The surface in question belongs to a YwpF-like protein from Bacillaceae, whose sequence here may be a single domain. It is made mostly of beta strands, with hydrophobic side chains lying among acidic ones and loops at the margins. A 64-residue helical minibinder covers it, chiefly with its first and third helices and the loop after the first. All structures and binding outcomes here are computational estimates, and none has been measured.

Target sequence: MKTFKLVALSLVNGEEVEQLDLQDGLIINREYGKENWLIEALLPKSEPEKYEGFRDNEEMLHVQATISKSTNDPASFEVVVRQVAVMEDKMSILFEGELFRKNSNYHEKLLERLVREGYTGDDLVDAFKNKVKEKPVLEKSK

Starting binder: HYSPEQRKLIREGMRLAESVANQYDNPPLKKMESLLEQMKGQGLEKTDAYKWLKARYDVLKRAQ

Predicted structure:
Amino acid sequence: MKTFKLVALSLVNGEEVEQLDLQDGLIINREYGKENWLIEALLPKSEPEKYEGFRDNEEMLHVQATISKSTNDPASFEVVVRQVAVMEDKMSILFEGELFRKNSNYHEKLLERLVREGYTGDDLVDAFKNKVKEKPVLEKSK
Amino acid sequence: HYSPEQRKLIREGMRLAESVANQYDNPPLKKMESLLEQMKGQGLEKTDAYKWLKARYDVLKRAQ
């Protein structure tokens, strides 16, 4: 496992980017398996119920993380919340997920998933178009 | 109101939790366990230092 300093973290929701008030943070690459990145963020205690809801629903989030130095370009991740630790004035949020890369075969994978879910014909085309509109601006690539 | 010994453990807990990001390939899990046990033995489980150190310890355990 490799551990790095998390310097900045933002939530991305479509065109909206929410920069978190990161007080400290840790990012870990486990090097094995799926969802091989762990991101831990120490934040002011604000709206812990929001993150607990994300955890309980296993909601997929898109985040951008600046790693090691503030001058590094942000890296993009697709994550879920796994742990929320609430303190007196702070909270620690654990995210787990995968690195996003440009030029991914996202549309091919989306189409394959919709076919497996039973969409066919015009319903498949409509579902595909709607899901493409809902995808965050971040792209997963490999 | 904390004793001198309790305040020392709180400071050590904060420092150890903050230092984890600098432990590239060798996270200090045994040191974290030992300090968490000492802090628990001194009734410090409700402090932010204990909670943060515990949260980071749990993250590192998940990463193994």

Every variant is made from the best design so far and compared with it, and every edit is in the binder.

What happens with A55S? The binder's Ala55, in helix 3, only grazes target Gln83, Ala85 and Ser92. Result: The edit is predicted to be damaging. The serine hydrogen-bonds to target Glu40 and Ser92, while binder Tyr24 loses contact with target Lys2. The new bonds may not repay the cost of taking a hydroxyl out of water.

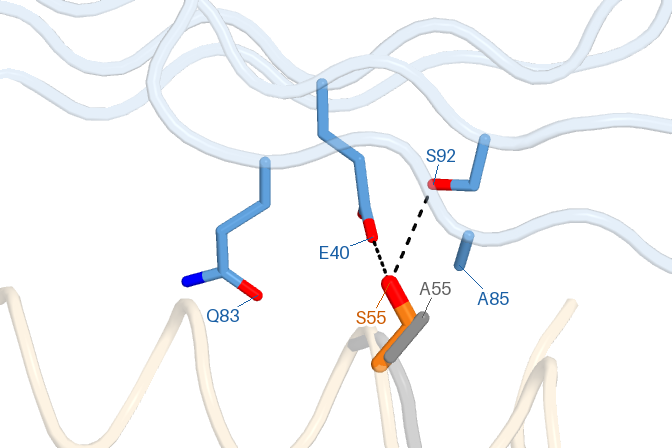
A55S beside target Glu40, Gln83, Ala85 and Ser92, with the old side chain gray, the new one orange and target residues blue. Dashes in these pictures mark polar contacts in a single prediction; the text goes by what most predictions agree on, which may be fewer bonds.

How does the binder respond to Y24N with W52M? Its loop residue Tyr24 lies against target Lys2 and Phe4 and hydrogen-bonds to Thr3, while Trp52 in helix 3 covers target Asp24, Leu42 and Met87. Result: The pair is expected to reduce affinity. Asparagine keeps only the backbone-to-backbone bond with Thr3, and methionine reaches Leu42 and Met87 but not Asp24. Lost aromatic surface is a plausible cause, at either position or both.

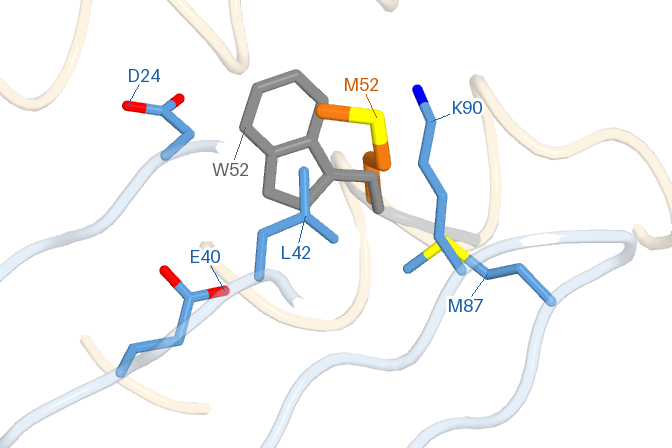
W52M with target Asp24, Glu40, Leu42, Met87 and Lys90.

What about R62H? Binder Arg62, late in helix 3, forms a salt bridge with target Glu96, makes a backbone hydrogen bond with Arg30 and rests against the like-charged Arg82. Result: The prediction is that this is damaging. Histidine touches only target Leu38, and binder Tyr24 and Val59 also lose contacts. Shorter and mostly neutral, it probably cannot replace arginine's reach to Glu96.

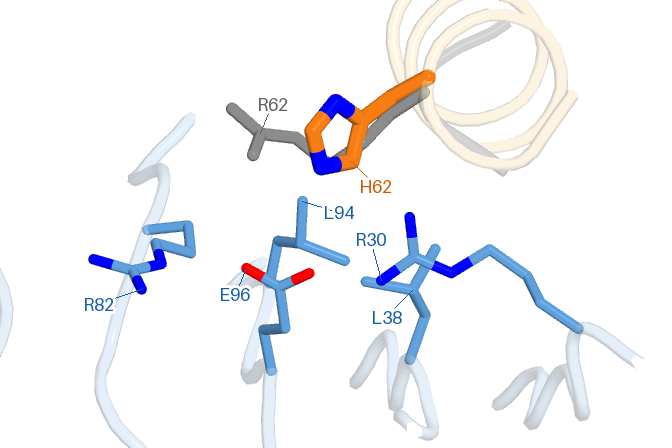
R62H among target Arg30, Leu38, Arg82, Leu94 and Glu96.

What follows from P27Y and W52Y together? The binder's loop residue Pro27 touches target Met1, and its Trp52 sits over target Asp24, Leu42 and Met87. Result: Affinity is expected to fall sharply. The binder shifts, Tyr27 finds no lasting partner, and Tyr52 now meets target Met1 and Ile28. Helix 1 loses its contacts with target Thr3, Lys5 and Leu26. Either a changed loop or a smaller ring could be responsible.

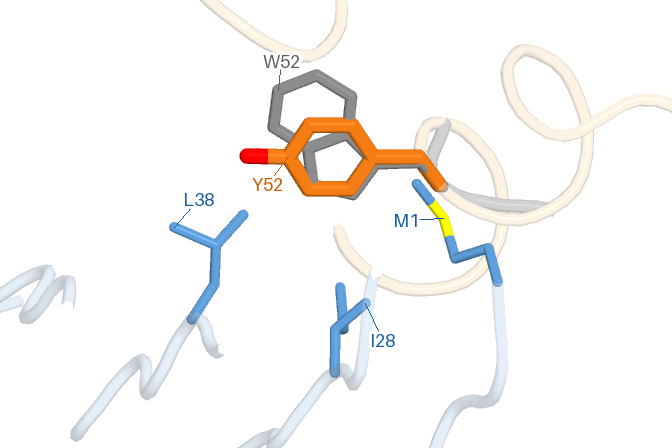
W52Y with target Met1, Ile28 and Leu38, the earlier binder superimposed on the variant's pose.

How do D48W and A63E fare? Both lie in helix 3. Binder Asp48 touches target Met87 and hydrogen-bonds to the backbone of Glu88, close to the negative charges of Glu88 and Asp89. Binder Ala63 nestles against target Ile28 and Arg30. Result: The combination is predicted to be severely damaging. No reliable binding arrangement emerges, so contacts cannot explain it, although both new side chains are bulkier and could cause crowding.

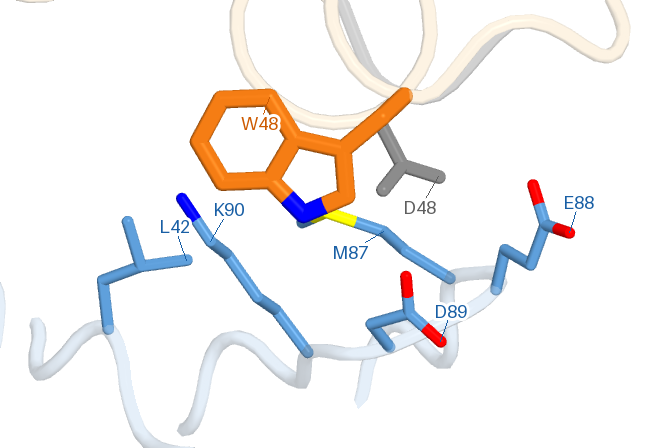
D48W near target Leu42, Met87, Glu88, Asp89 and Lys90, the variant superimposed on the earlier pose.

And A21P with A63S? Binder Ala21, in helix 1, leans on target Lys5, and Ala63 on target Ile28 and Arg30. Result: A large loss of affinity is expected, and the binder cannot be placed with confidence. Proline lacks the amide hydrogen a helix needs and may distort helix 1, but the serine could also contribute.

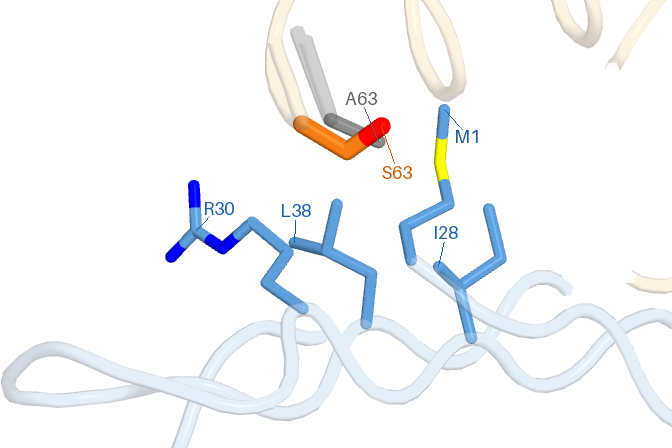
A63S near target Met1, Ile28, Arg30 and Leu38.

What does R56N do? From the middle of helix 3, binder Arg56 forms salt bridges with target Asp24 and Glu40. Result: This single edit is predicted to be highly damaging, leaving the binder's position uncertain. Short, neutral asparagine presumably leaves those acids without a compensating charge.

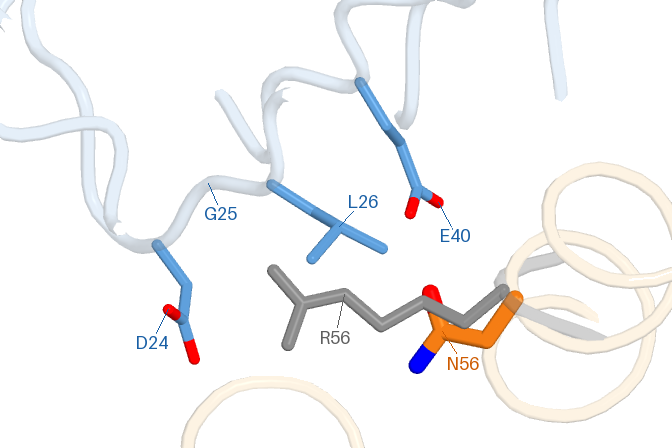
R56N with target Asp24, Gly25, Leu26 and Glu40.

What if the edit is A63D alone? The methyl group of binder Ala63 sits by target Ile28 and Arg30. Result: The variant is expected to reduce affinity greatly. Aspartate gains a salt bridge with Arg30 but loses Ile28. Binder Arg62 also comes near the like-charged Arg30, and binder Val59 parts from target Glu40. A small nonpolar contact seems to be worth more here than an ion pair.

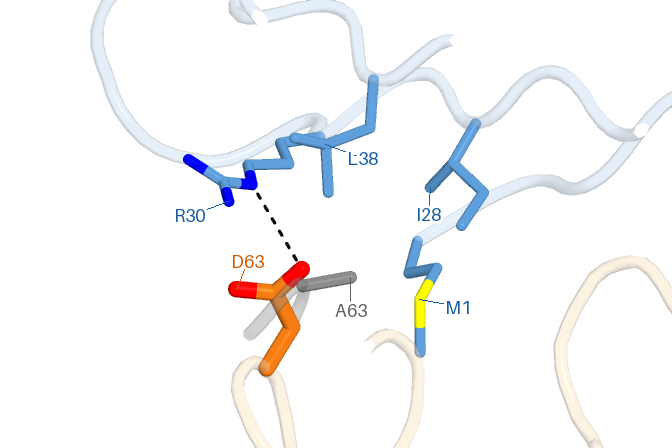
A63D with target Met1, Ile28, Arg30 and Leu38.

Where do K51E and R56M lead? In helix 3, binder Lys51 lies along target Met87, and Arg56 pairs with target Asp24 and Glu40. Result: Severe damage is predicted, with no dependable model of the complex. Methionine has length but no charge, and glutamate adds negative charge facing an acidic region. Both could hurt, and their shares cannot be separated.

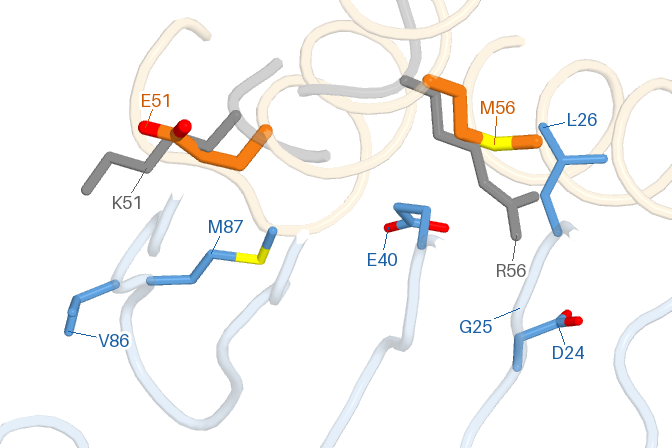
R56M and K51E with target Asp24, Gly25, Leu26, Glu40, Val86 and Met87.

What is the effect of R56Y? A large ring with a hydroxyl replaces the binder arginine that bridges target Asp24 and Glu40. Result: Expected affinity drops steeply, and again the binder has no well-defined placement. Since small and large neutral residues both fare poorly, positive charge is probably what the site needs.

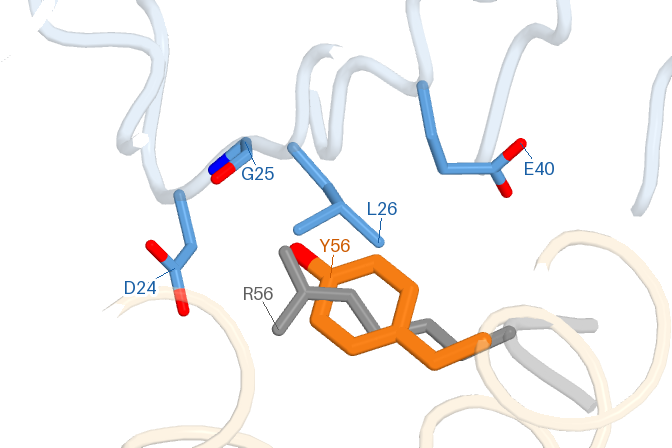
R56Y with target Asp24, Gly25, Leu26 and Glu40.

How about D25H with A63S? The binder's loop residue Asp25 just brushes target Met1 and Lys2, and its Ala63 contacts target Ile28 and Arg30. Result: Together they are predicted to be very damaging. Histidine makes no consistent contact, and serine exchanges Ile28 for Met1 while keeping Arg30. Binder Val59 and Leu60 gain target Leu38 and Ile28, respectively. The serine's polarity may be at fault, though the histidine cannot be excluded.

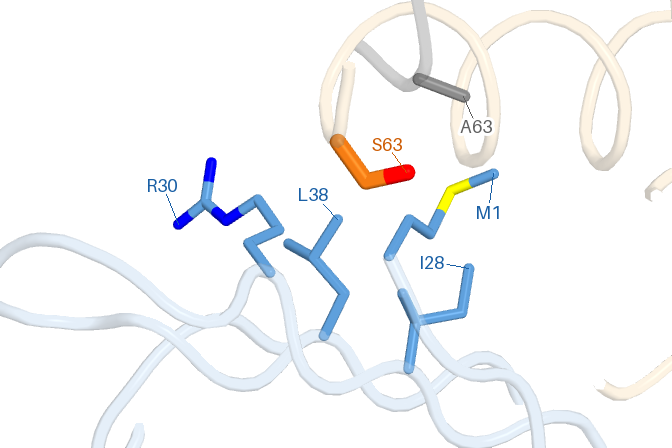
A63S beside target Met1, Ile28, Arg30 and Leu38.

What comes of D48I? Binder Asp48 touches target Met87 and bonds to the backbone of Glu88, despite the acidic side chains of Glu88 and Asp89. Result: The edit is expected to reduce affinity. Isoleucine rests on Glu88 without the hydrogen bond or the Met87 contact, and binder Tyr24 loses its backbone-to-backbone bond with target Thr3. Aspartate's interactions apparently outweigh the repulsion.

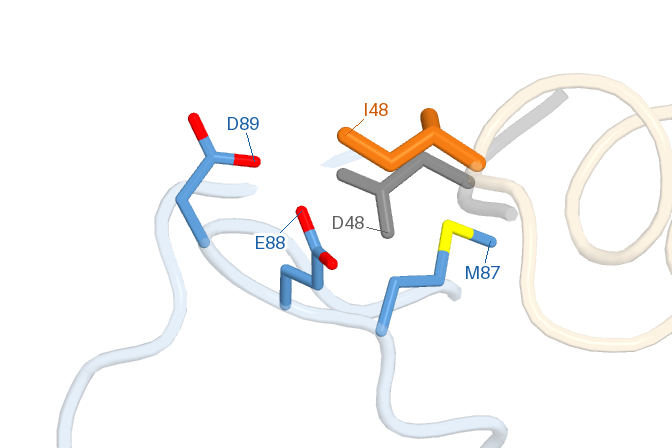
D48I with target Met87, Glu88 and Asp89.

What do R56S and L60A do together? Binder Arg56 holds target Asp24 and Glu40, while Leu60, a helical turn away, only skims target Met1, Thr3, Leu26 and Ile28. Result: The predicted damage is large, and no trustworthy bound arrangement appears. Losing the arginine's charge could be enough, so this says little about alanine at position 60.

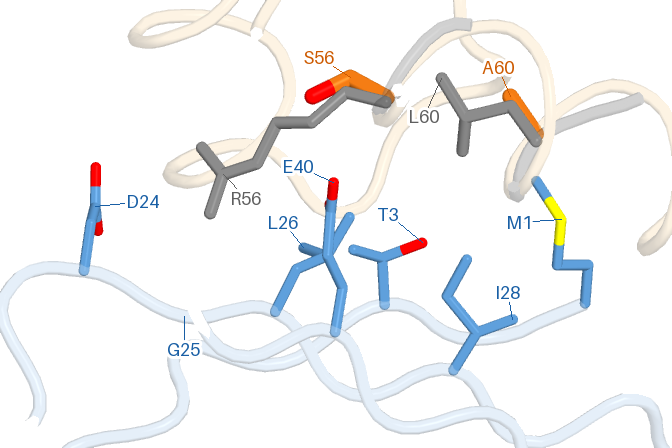
R56S and L60A with target Met1, Thr3, Asp24, Gly25, Leu26, Ile28 and Glu40.

And L60V alone? It shortens the binder leucine that lightly meets target Met1, Thr3, Leu26 and Ile28. Result: This edit is predicted to be advantageous and is carried forward in the best design so far. Valine settles against Met1. Binder Val59 gains target Leu38, and binder Ala63 trades target Arg30 for Met1. The compact side chain may let the end of helix 3 sit more snugly.

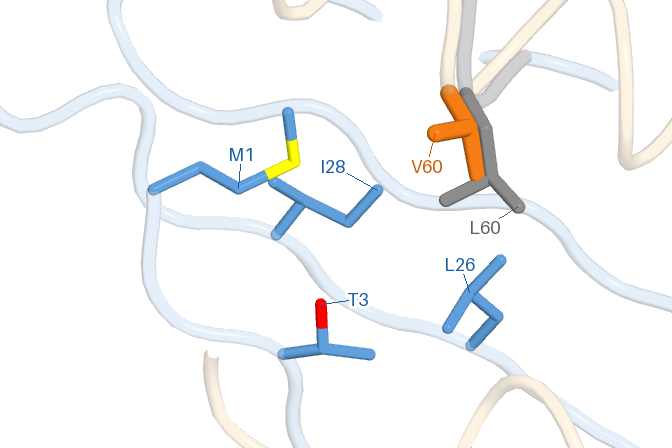
L60V with target Met1, Thr3, Leu26 and Ile28.

How do W52M and A63S behave in this background? Binder Trp52 covers target Asp24, Leu42 and Met87 and now hydrogen-bonds to Glu40. Binder Ala63 touches target Met1 and Ile28 and makes a backbone hydrogen bond with Tyr32. Result: A large reduction in affinity is expected. Methionine keeps only Leu42 and Met87, serine lies against Ile28 and Arg30, and binder Ala21 and Tyr24 lose contacts. Because the serine retains Ile28, that contact alone is evidently not enough, but neither edit can be singled out.

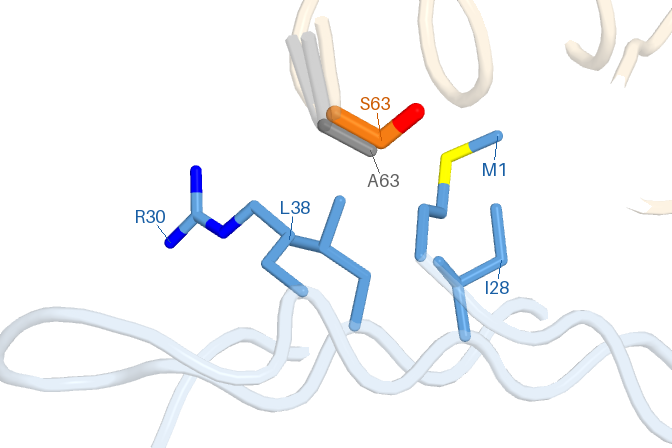
A63S among target Met1, Ile28, Arg30 and Leu38.

What happens with V20A? Binder Val20, in helix 1, presses against target Leu26. Result: The change is predicted to be damaging. Alanine scarcely reaches Leu26 or Thr3, and binder Ala21, Tyr24 and Val60 lose their contacts with target Lys5, Lys2 and Met1, respectively. Valine's extra bulk probably helps seat the surrounding interface.

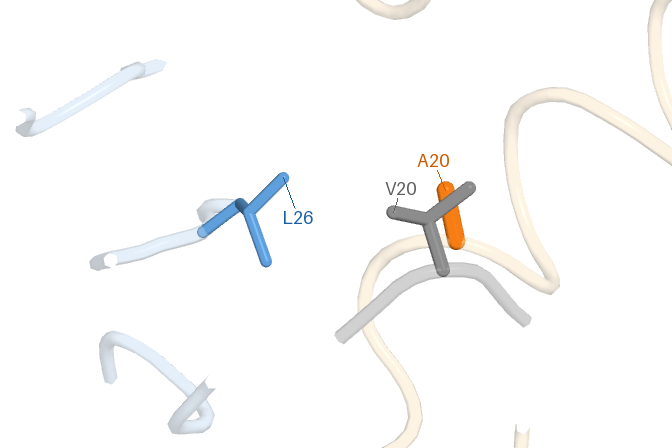
V20A beside target Leu26.

What about Q23A with V59T? Binder Gln23, in helix 1, has no persistent target contact in the best design so far, while Val59 in helix 3 touches target Leu38, Glu40 and Leu94. Result: The pair is expected to enhance affinity, and both edits are carried forward. Threonine keeps Leu94 and hydrogen-bonds to Glu40, alanine grazes target Thr3, and binder Val20 and Tyr24 gain backbone hydrogen bonds with Thr3. A valine-shaped residue with a hydroxyl plausibly suits this mixed patch, though the alanine may share the credit.

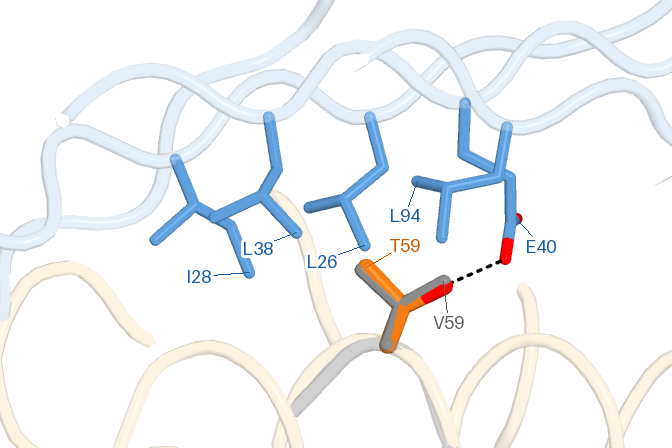
V59T with target Leu26, Ile28, Leu38, Glu40 and Leu94.

How do E18F and K51R fare? Binder Glu18, in helix 1, sits near the like-charged target Asp24, and binder Lys51 lies along target Met87. Result: These edits are predicted to be strongly damaging. Phenylalanine rests on Asp24, arginine keeps Met87, and binder Pro27 loses contact with target Thr3. Those modest changes do not explain so large an effect.

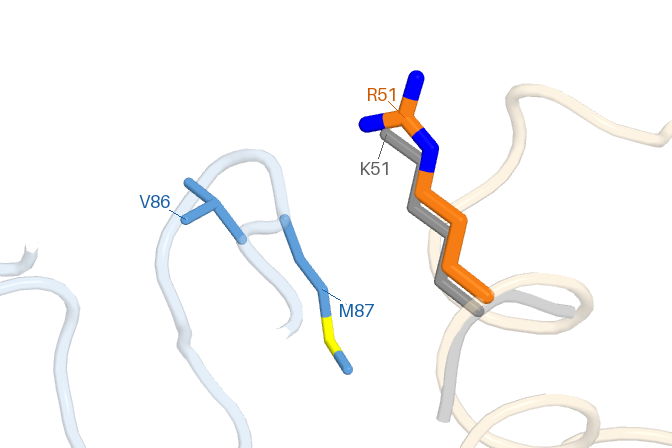
K51R with target Val86 and Met87.

The best design overall carries Q23A, V59T and L60V. It is predicted to bind far better than the starting binder, with a confidently modelled interface.

Final binder: HYSPEQRKLIREGMRLAESVANAYDNPPLKKMESLLEQMKGQGLEKTDAYKWLKARYDTVKRAQ

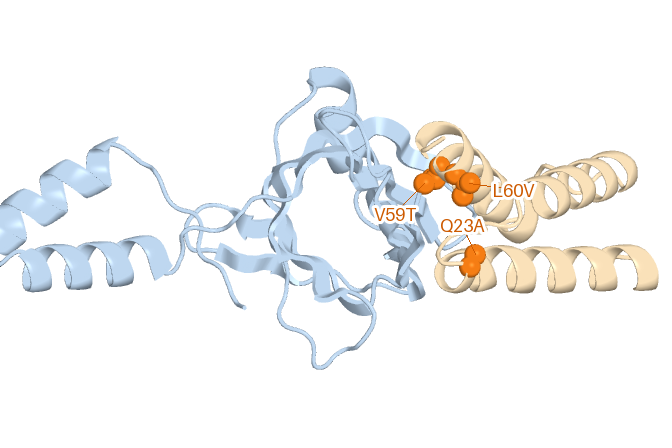
The final complex, with the target pale blue, the binder pale orange and side chains that differ from the start as orange spheres.

What, then, does this target want? The predictions most clearly favor arginine at binder position 56, facing target Asp24 and Glu40. Around it, they favor Arg62 reaching target Glu96, Asp48 bonding to the backbone of target Glu88, and Val20 against target Leu26. Binder Trp52 over target Leu42 and Met87, and binder Tyr24 along target Lys2, Thr3 and Phe4, also look worth keeping, although they change only in paired edits.

Along helix 3, the predictions favor compact side chains: alanine at 55, valine at 60 and alanine at 63, the latter two by target Met1. Threonine at 59, bonded to target Glu40, is favored together with alanine at 23. They argue against neutral residues at 56, polar or acidic ones at 63 and, less certainly, proline in helix 1. Adding a hydrogen bond or salt bridge, or removing a like-charge pairing, does not by itself improve predicted binding on this surface.